The target is a muconolactone isomerase domain-containing protein.

Target sequence: MQVLLHAHLRKPDRMSNQEFFGAWKQESAAVAAGVAAGVIQKVWKVPGRYEVIAIVEVESVEQIDALTHSLPLFKLGYDFMCDFQWTLLGSYEEWSQRLEVLAGE

Starting nanobody, numbered sequentially along its chain: EVQLVESGGGLVQPGRSLTLSCAASGFELYTSLMTWYRQAPGKQRELVAFIFIVITRYADSVKGRFTISRDNAKNSIYLQMNSLRPEDTALYYCAAFNAGGSFDPDSPDYWGQGTQVTVSS

The predicted pose of the binder on its target:
């Protein structure tokens, strides 16, 4: 099943740039591995913000939690600066077929 | 320096089992994509299995017979191979993708030397 991740990082005022972007660099390494595996199907950095959008292929909802807690930011204890929102995605083609029924076609 | 060292290959009869090991050093195994490939004589190298964090995937030819696993304390991955067949005869490689490297799934950044598996009656 496909899920949308919208990740927002909030840099704490007292955290150095080296620590903040160093932690993100470690996360980015895991992202690269996820892309190579085909688990992360697409990923974007939102310009001008500390935000990332990704399409992720998982086999169950349990894998969403397993990924979140096991990726470097959470694993290293930076979860306090992370806001990760996961949204289940459905097929639009299936919805289009359903619309024919709903519209009385 | 990143090093991958495979072990556990050998000669076995059909229907028997083997466990391959790959010990990694020089990087964090847990957040890397770790892959087993194999190459039979005269054939292209093929993906056998991968592990990414908690996600495992298998080639159709080995599903239900092979299991990939990871031991983070030992920084190692394993391939349990059950119900071995003559067509499983190959040189088995573990491979890893580097942090910040290529996003190309067909071009791992690091390879082990390989361990030979021969399934013969």
């Amino acid at each position: 099943m496909q899920v949308l991740l919208h990740a927002h990082l909030r840099k704490p005022d007292r955290m150095s740039n080296q620590e903040f972007f160093g932690a993100w660099k470690q996360e980015s390494a895991a992202v690269a591995a996820g892309v190579a595996a085909g688990v992360i199907q697409k990923v974007w950095k939102v310009p001008g913000r500390y935000e990332v959008i990704a399409i992720v292929e998982v086999e169950s909802v349990e894998q969403i939690d397993a990924l979140t807690h096991s990726l470097p930011l959470f694993k290293l204890g930076y979860d306090f600066m992370c806001d990760f929102q996961w949204t289940l995605l459905g097929s639009y083609e299936e919805w289009s077929q359903r619309l024919e029924v709903l519209a009385g076609e | 320096e990143v090093q991958l060292v495979e072990s556990g290959g050998g000669l076995v009869q059909p229907g028997r089992s083997l466990t391959l090991s790959c010990a990694a050093s020089g990087f964090e195994l847990y957040t890397s994509l770790m892959t087993w490939y194999r190459q039979a004589p005269g054939k292209q190298r093929e993906l056998v299995a991968f592990i990414f964090i908690v996600i495992t995937r298998y080639a159709d030819s080995v599903k239900g017979r092979f299991t990939i696993s990871r031991d983070n304390a030992k920084n190692s991955i394993y391939l349990q191979m059950n119900s071995l067949r003559p067509e499983d005869t190959a040189l088995y490689y573990c491979a890893a993708f580097n942090a910040g490297g290529s996003f190309d799934p067909d071009s791992p950044d690091y390879w082990g030397q390989g361990t030979q598996v021969t399934v013969s009656s």

Every structure and every effect on binding described here is computed rather than measured.

## Variant 1: Thr31 to Trp, Phe52 to Leu

The binder's Thr31, in CDR1, touches target Pro72, while Phe52, in CDR2, lies against target Ala30, Ala33, Gly34 and Val39. Were the binder to take on both edits, the predicted result would be weaker binding. The variant cannot be placed reliably on the target, so contacts offer no explanation and neither edit can be blamed alone. The starting design remains the running best.

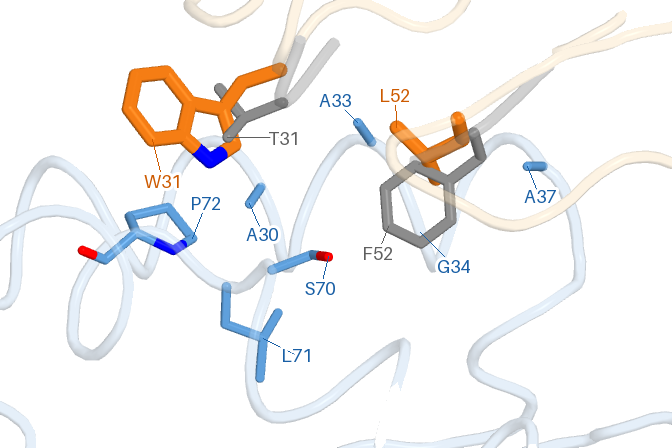
Thr31 to Trp and Phe52 to Leu near target Ala30, Ala33 and Pro72, with old side chains gray, new ones orange and target residues blue. Here and below, any dashes link polar atoms that lie close in one sampled model; a bond that most other predictions lack is treated as absent in the text.

## Variant 2: Val54 to Trp

The binder's Val54, in CDR2, rests on target Ala66. Upon this edit, the complex is predicted to form less readily, and valine stays. No dependable model of the complex emerges, though the large indole may be too bulky here.

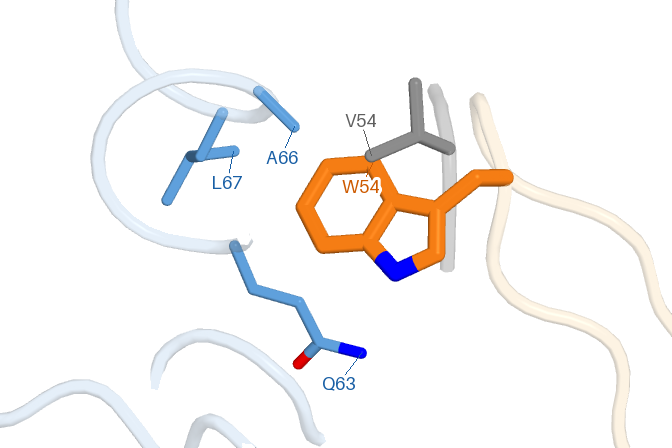
Val54 to Trp beside target Gln63, Ala66 and Leu67.

## Variant 3: Ile53 to Leu

The binder's Ile53, in CDR2, meets target Leu67 and Leu71. Provided leucine is present, the binder's hold is expected to tighten greatly, and this variant becomes the running best.

Leu53 keeps both partners and reaches target Ser70. Elsewhere, binder Arg57, Phe103 and Pro105 gain contact with target Glu59, Val31 and Val35, respectively. Leucine branches farther from the backbone than isoleucine, which may let the binder settle better against this hydrophobic patch.

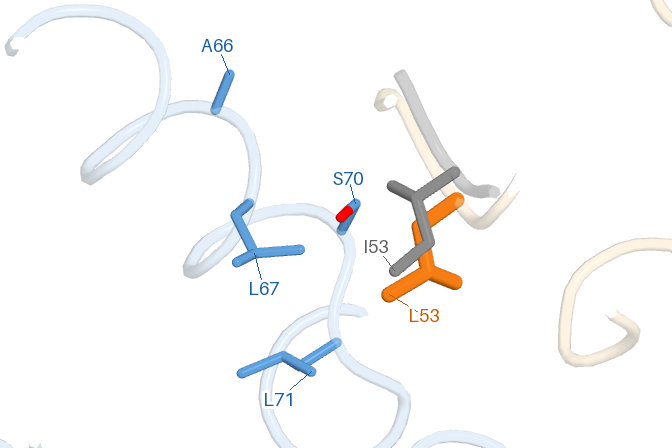
Ile53 to Leu beside target Leu67, Ser70 and Leu71.

## Variant 4: Ile55 to Trp, Phe103 to Ile

In the running best, Ile55 of CDR2 touches target Val39 and Gln63, and Phe103 of CDR3 touches target Val31 and Ala32. The computed verdict is an impaired binder, so both edits are dropped.

Trp55 meets target Val39, Val56 and Leu67 and hydrogen-bonds to the target's Glu57 backbone, while Ile103 meets target Ala32, Ala33 and Ala36. The binder shifts, gaining contacts through its Val54 but losing some through Leu33, Arg57 and Phe97. That rearrangement may cost more than it returns.

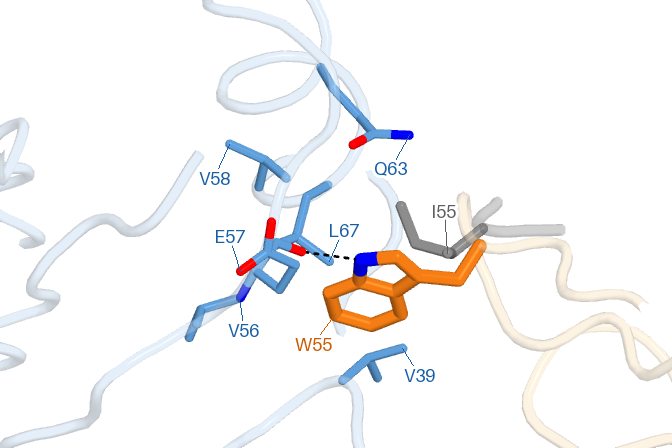
Ile55 to Trp near target Val39, Val56, Glu57 and Leu67.

## Variant 5: Phe52 to Trp

The binder's Phe52 covers target Ala30, Ala33, Gly34 and Val39. Were the binder to adopt tryptophan, predicted binding would improve, so the edit joins the running best.

Trp52 retains those partners, extends to target Ile40 and Leu67, and hydrogen-bonds to the backbone of target Ala30. Small alanine and glycine residues probably leave room on this helix for a broad ring, whose NH offers a donor that phenylalanine lacks.

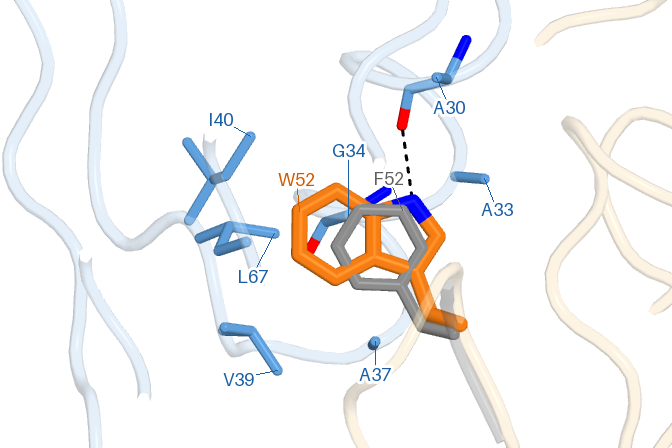
Phe52 to Trp among target Ala30, Gly34, Ile40 and Leu67.

## Variant 6: Val54 to Thr

The binder's Val54 now touches target Ala66 and Ser70. With threonine, the modelled complex forms less readily, and valine stays. Thr54 keeps the Ala66 contact, loses Ser70 and hydrogen-bonds to the backbone of target Leu67. That bond may not repay the cost of stripping water from the hydroxyl.

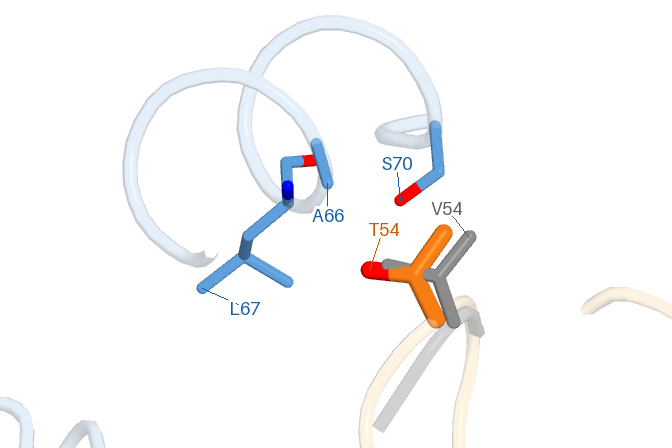
Val54 to Thr beside target Ala66, Leu67 and Ser70.

## Variant 7: Arg57 to Asn, Asn98 to Val

The binder's Arg57, in CDR2, forms a salt bridge with target Glu59 and a hydrogen bond to the backbone of target Glu57. Asn98, in CDR3, has no lasting partner. With both edits present, the predicted hold stays about the same, and neither is kept. Neither new residue engages the target, suggesting that the arginine's bonds add little net benefit, unless Val98 compensates indirectly.

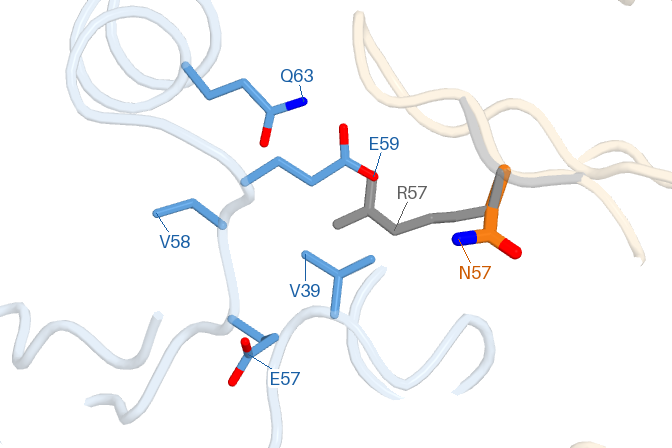
Arg57 to Asn near target Glu57 and Glu59.

## Variant 8: Glu28 to Leu, Val54 to Phe

The binder's Glu28, in CDR1, makes no consistent contact, while Val54 sits against target Ala66 and Ser70. The predicted verdict is a poorer binder, leaving the running best unchanged.

Leu28 also stays clear, and Phe54 meets target Gln63, Ala66 and Leu67. Binder Ile55 gains target Val39, but Leu53 loses target Ala30 and Arg57 loses its backbone hydrogen bond. The ring may displace its neighbours, although the two edits are not separated.

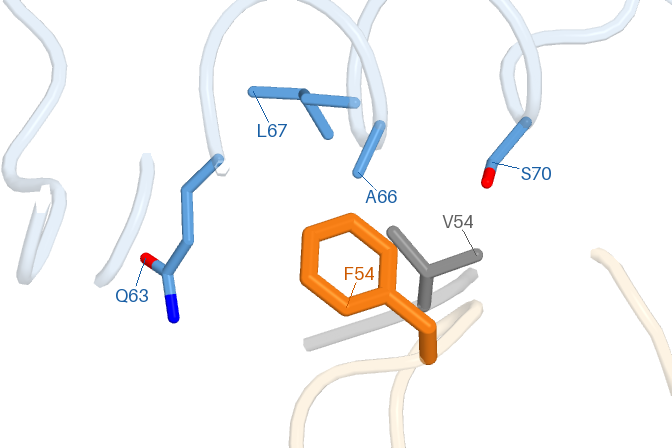
Val54 to Phe beside target Gln63, Ala66 and Leu67.

## Variant 9: Phe103 to Trp, Asp109 to Val

In the binder's CDR3, Phe103 now touches target Ala32 and Val35, and Asp109 has no regular partner. Were both edits made, the expected result would be better binding, so both enter the running best.

Trp103 spans target Val31, Ala32 and Val35, while Val109 stays off the interface. Wider hydrophobic coverage could help, as could an indirect effect of removing the charge, so the credit belongs to the pair.

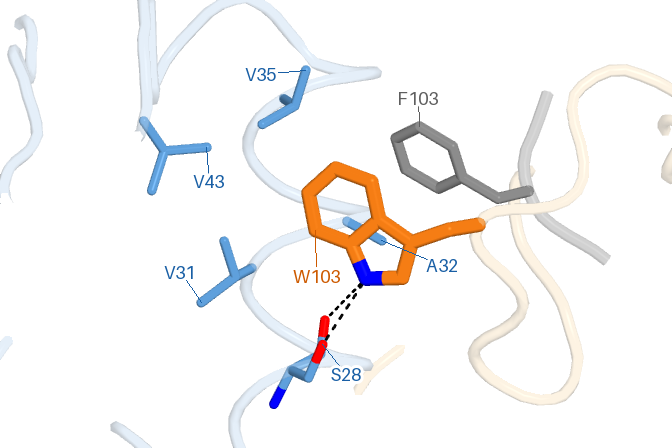
Phe103 to Trp against target Val31, Ala32 and Val35.

## Variant 10: Gly100 to Ser

The binder's Gly100, in CDR3, has no stable contact. Upon this edit, the complex is predicted to form about as readily, and glycine stays. Serine finds no partner either, and binder Thr31 loses target Ala29 at no apparent cost.

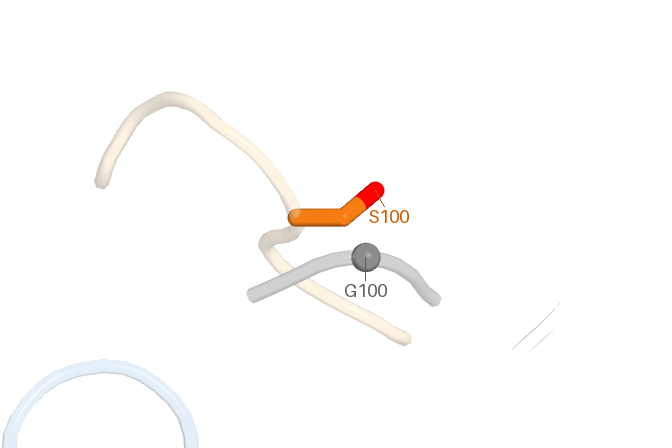
Gly100 to Ser, with no target residue close enough to draw.

## Variant 11: Tyr30 to Pro, Leu53 to Ile

The binder's Tyr30, in CDR1, touches target Lys75 and hydrogen-bonds to the backbone of target Ser70. Its Leu53 now meets target Ala30, Leu67 and Leu71. Provided both edits are present, the modelled hold loosens, so neither is kept.

Pro30 loses the tyrosine's contacts, and Ile53 trades target Ala30 for Ser70. Given variant 3, the return to isoleucine is a likely contributor, with shape apparently mattering more than touching Ser70. Proline may also constrain CDR1.

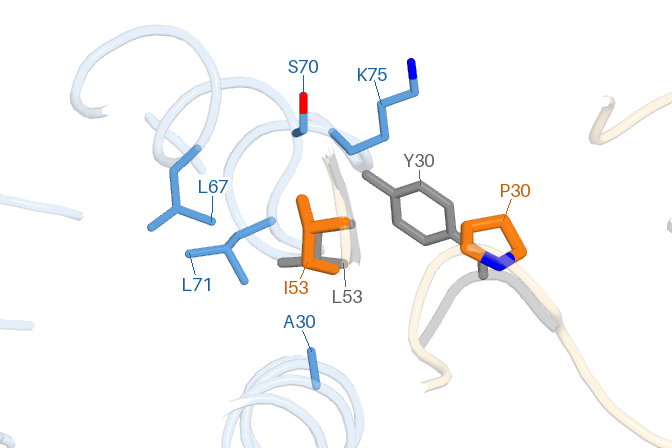
Leu53 to Ile and Tyr30 to Pro near target Ala30, Leu67, Ser70 and Lys75.

## Variant 12: Pro108 to Asn

The binder's Pro108, in CDR3, does not engage the target. The computed verdict is an equivalent binder, and proline stays. Asn108 is likewise unengaged, which probably explains the tolerance.

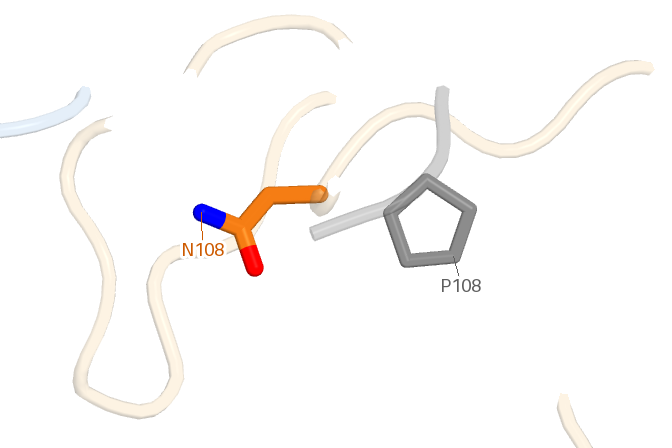
Pro108 to Asn, with no target residue in drawing range.

## Variant 13: Asn98 to Asp, Gly101 to Ile

The binder's Asn98 and Gly101, both in CDR3, only graze target Ala29. Were the binder to accept these edits, predicted binding would be essentially unchanged, so the running best stands. Neither replacement holds a contact, suggesting that those glancing touches matter little.

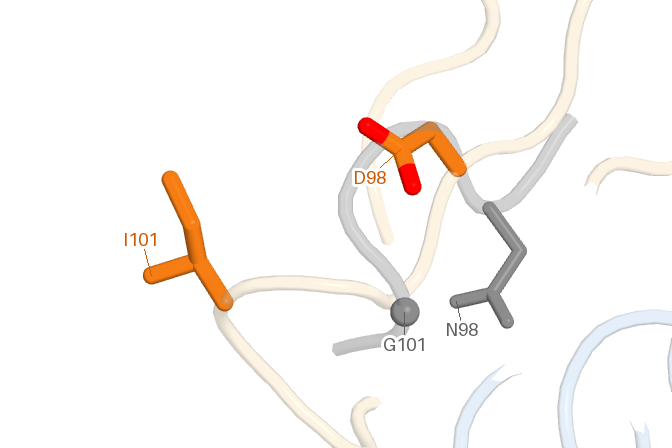
Gly101 to Ile and Asn98 to Asp, with the old binder overlaid on the new pose and no target residue near enough to show.

## Variant 14: Trp52 to Leu

The binder's Trp52 hydrogen-bonds to the target's Ala30 backbone and covers that residue along with target Ala33, Gly34, Val39, Ile40 and Leu67. With leucine, the complex is expected to form far less readily, and tryptophan stays.

Leu52 reaches only target Ala33, and binder Leu53 loses target Ala30. Hydrophobicity alone seems insufficient, since leucine supplies neither the broad face nor the hydrogen bond.

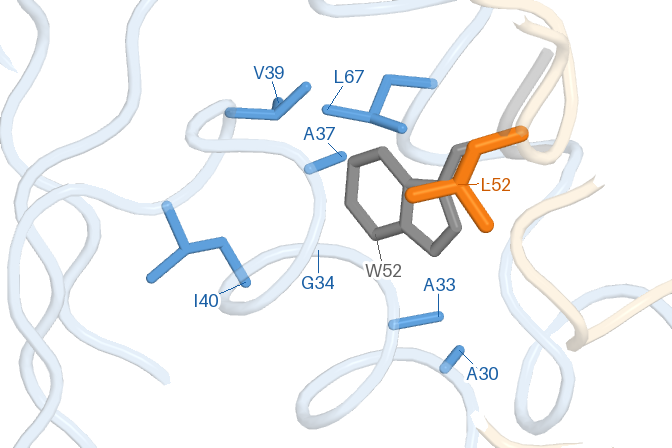
Trp52 to Leu among target Ala30, Ala33, Val39 and Ile40.

## Variant 15: Trp103 to Leu

The binder's Trp103 lies across target Val31, Ala32 and Val35. With leucine present, the predicted hold is about the same, and the edit is not kept. Leu103 instead meets target Lys25, Ser28 and Ala29, which may compensate. The gain in variant 9 therefore need not depend on the indole.

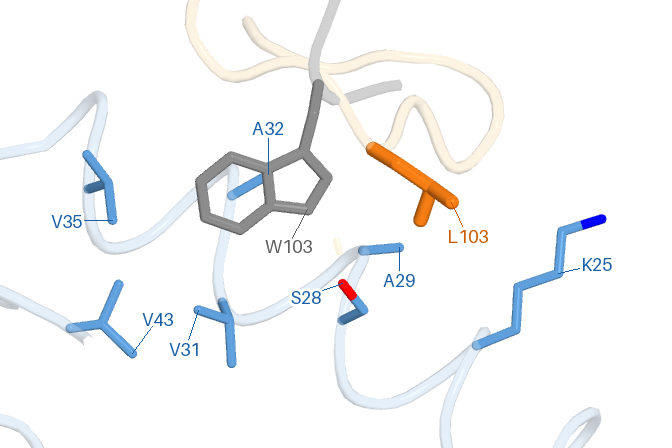
Trp103 to Leu near target Lys25, Ser28, Ala29 and Ala32.

## Variant 16: Tyr30 to Ser

The binder's Tyr30 engages target Lys75 and the backbone of target Ser70. The modelled verdict is a comparable binder, and tyrosine stays. Ser30 gives up these contacts, and binder Thr31 loses target Ala29. They appear dispensable, which points to isoleucine or proline's rigidity as the problem in variant 11.

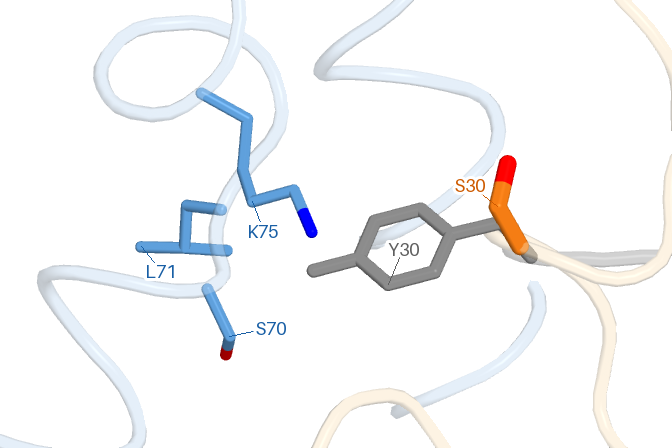
Tyr30 to Ser near target Ser70 and Lys75.

## Variant 17: Thr31 to Leu

The binder's Thr31 now touches target Ala29 and Ala30. Were leucine to replace it, predicted binding would hardly change, so threonine stays. Leu31 keeps target Ala29 and exchanges Ala30 for Pro72, apparently an even trade.

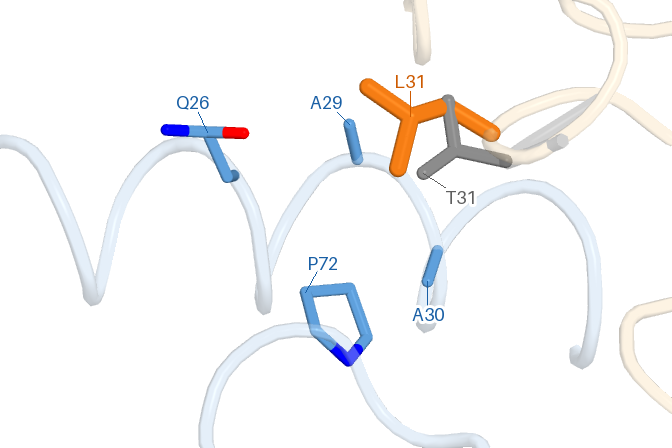
Thr31 to Leu near target Ala29, Ala30 and Pro72.

## What the predictions favor

The overall best design carries Phe52 to Trp, Ile53 to Leu, Phe103 to Trp and Asp109 to Val. Its interface is modelled with confidence, and it is predicted to bind far better than the start.

Final sequence: EVQLVESGGGLVQPGRSLTLSCAASGFELYTSLMTWYRQAPGKQRELVAFIWLVITRYADSVKGRFTISRDNAKNSIYLQMNSLRPEDTALYYCAAFNAGGSWDPDSPVYWGQGTQVTVSS

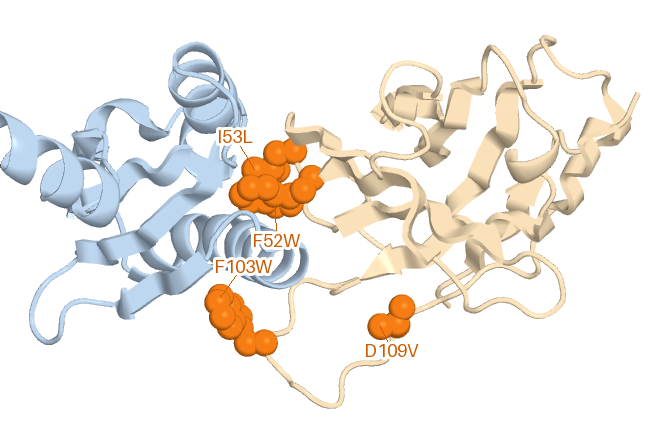
The final complex, with the target pale blue, the binder pale orange and side chains that differ from the start as orange spheres.

The predictions favor a closely fitted, hydrophobic CDR2 against the target's helices. Binder position 52 does best with tryptophan, whose broad ring covers the alanine-rich surface and bonds to its backbone. Position 53 prefers leucine to isoleucine beside target Leu67 and Leu71, and position 54 suits compact, nonpolar valine. Binder Leu33 and Phe50 add nonpolar contacts but remain untested.

Position 103 accepts tryptophan or leucine, at least alongside Val109. The polar bonds of binder Tyr30 and Arg57 seem less important, and the edits tried at 98, 100, 101 and 108 make little difference. Above all, the predictions argue against shrinking position 52 to leucine, placing an aromatic ring or a hydroxyl at 54, and pairing Trp55 with Ile103, which adds contacts but shifts the binder out of its established fit.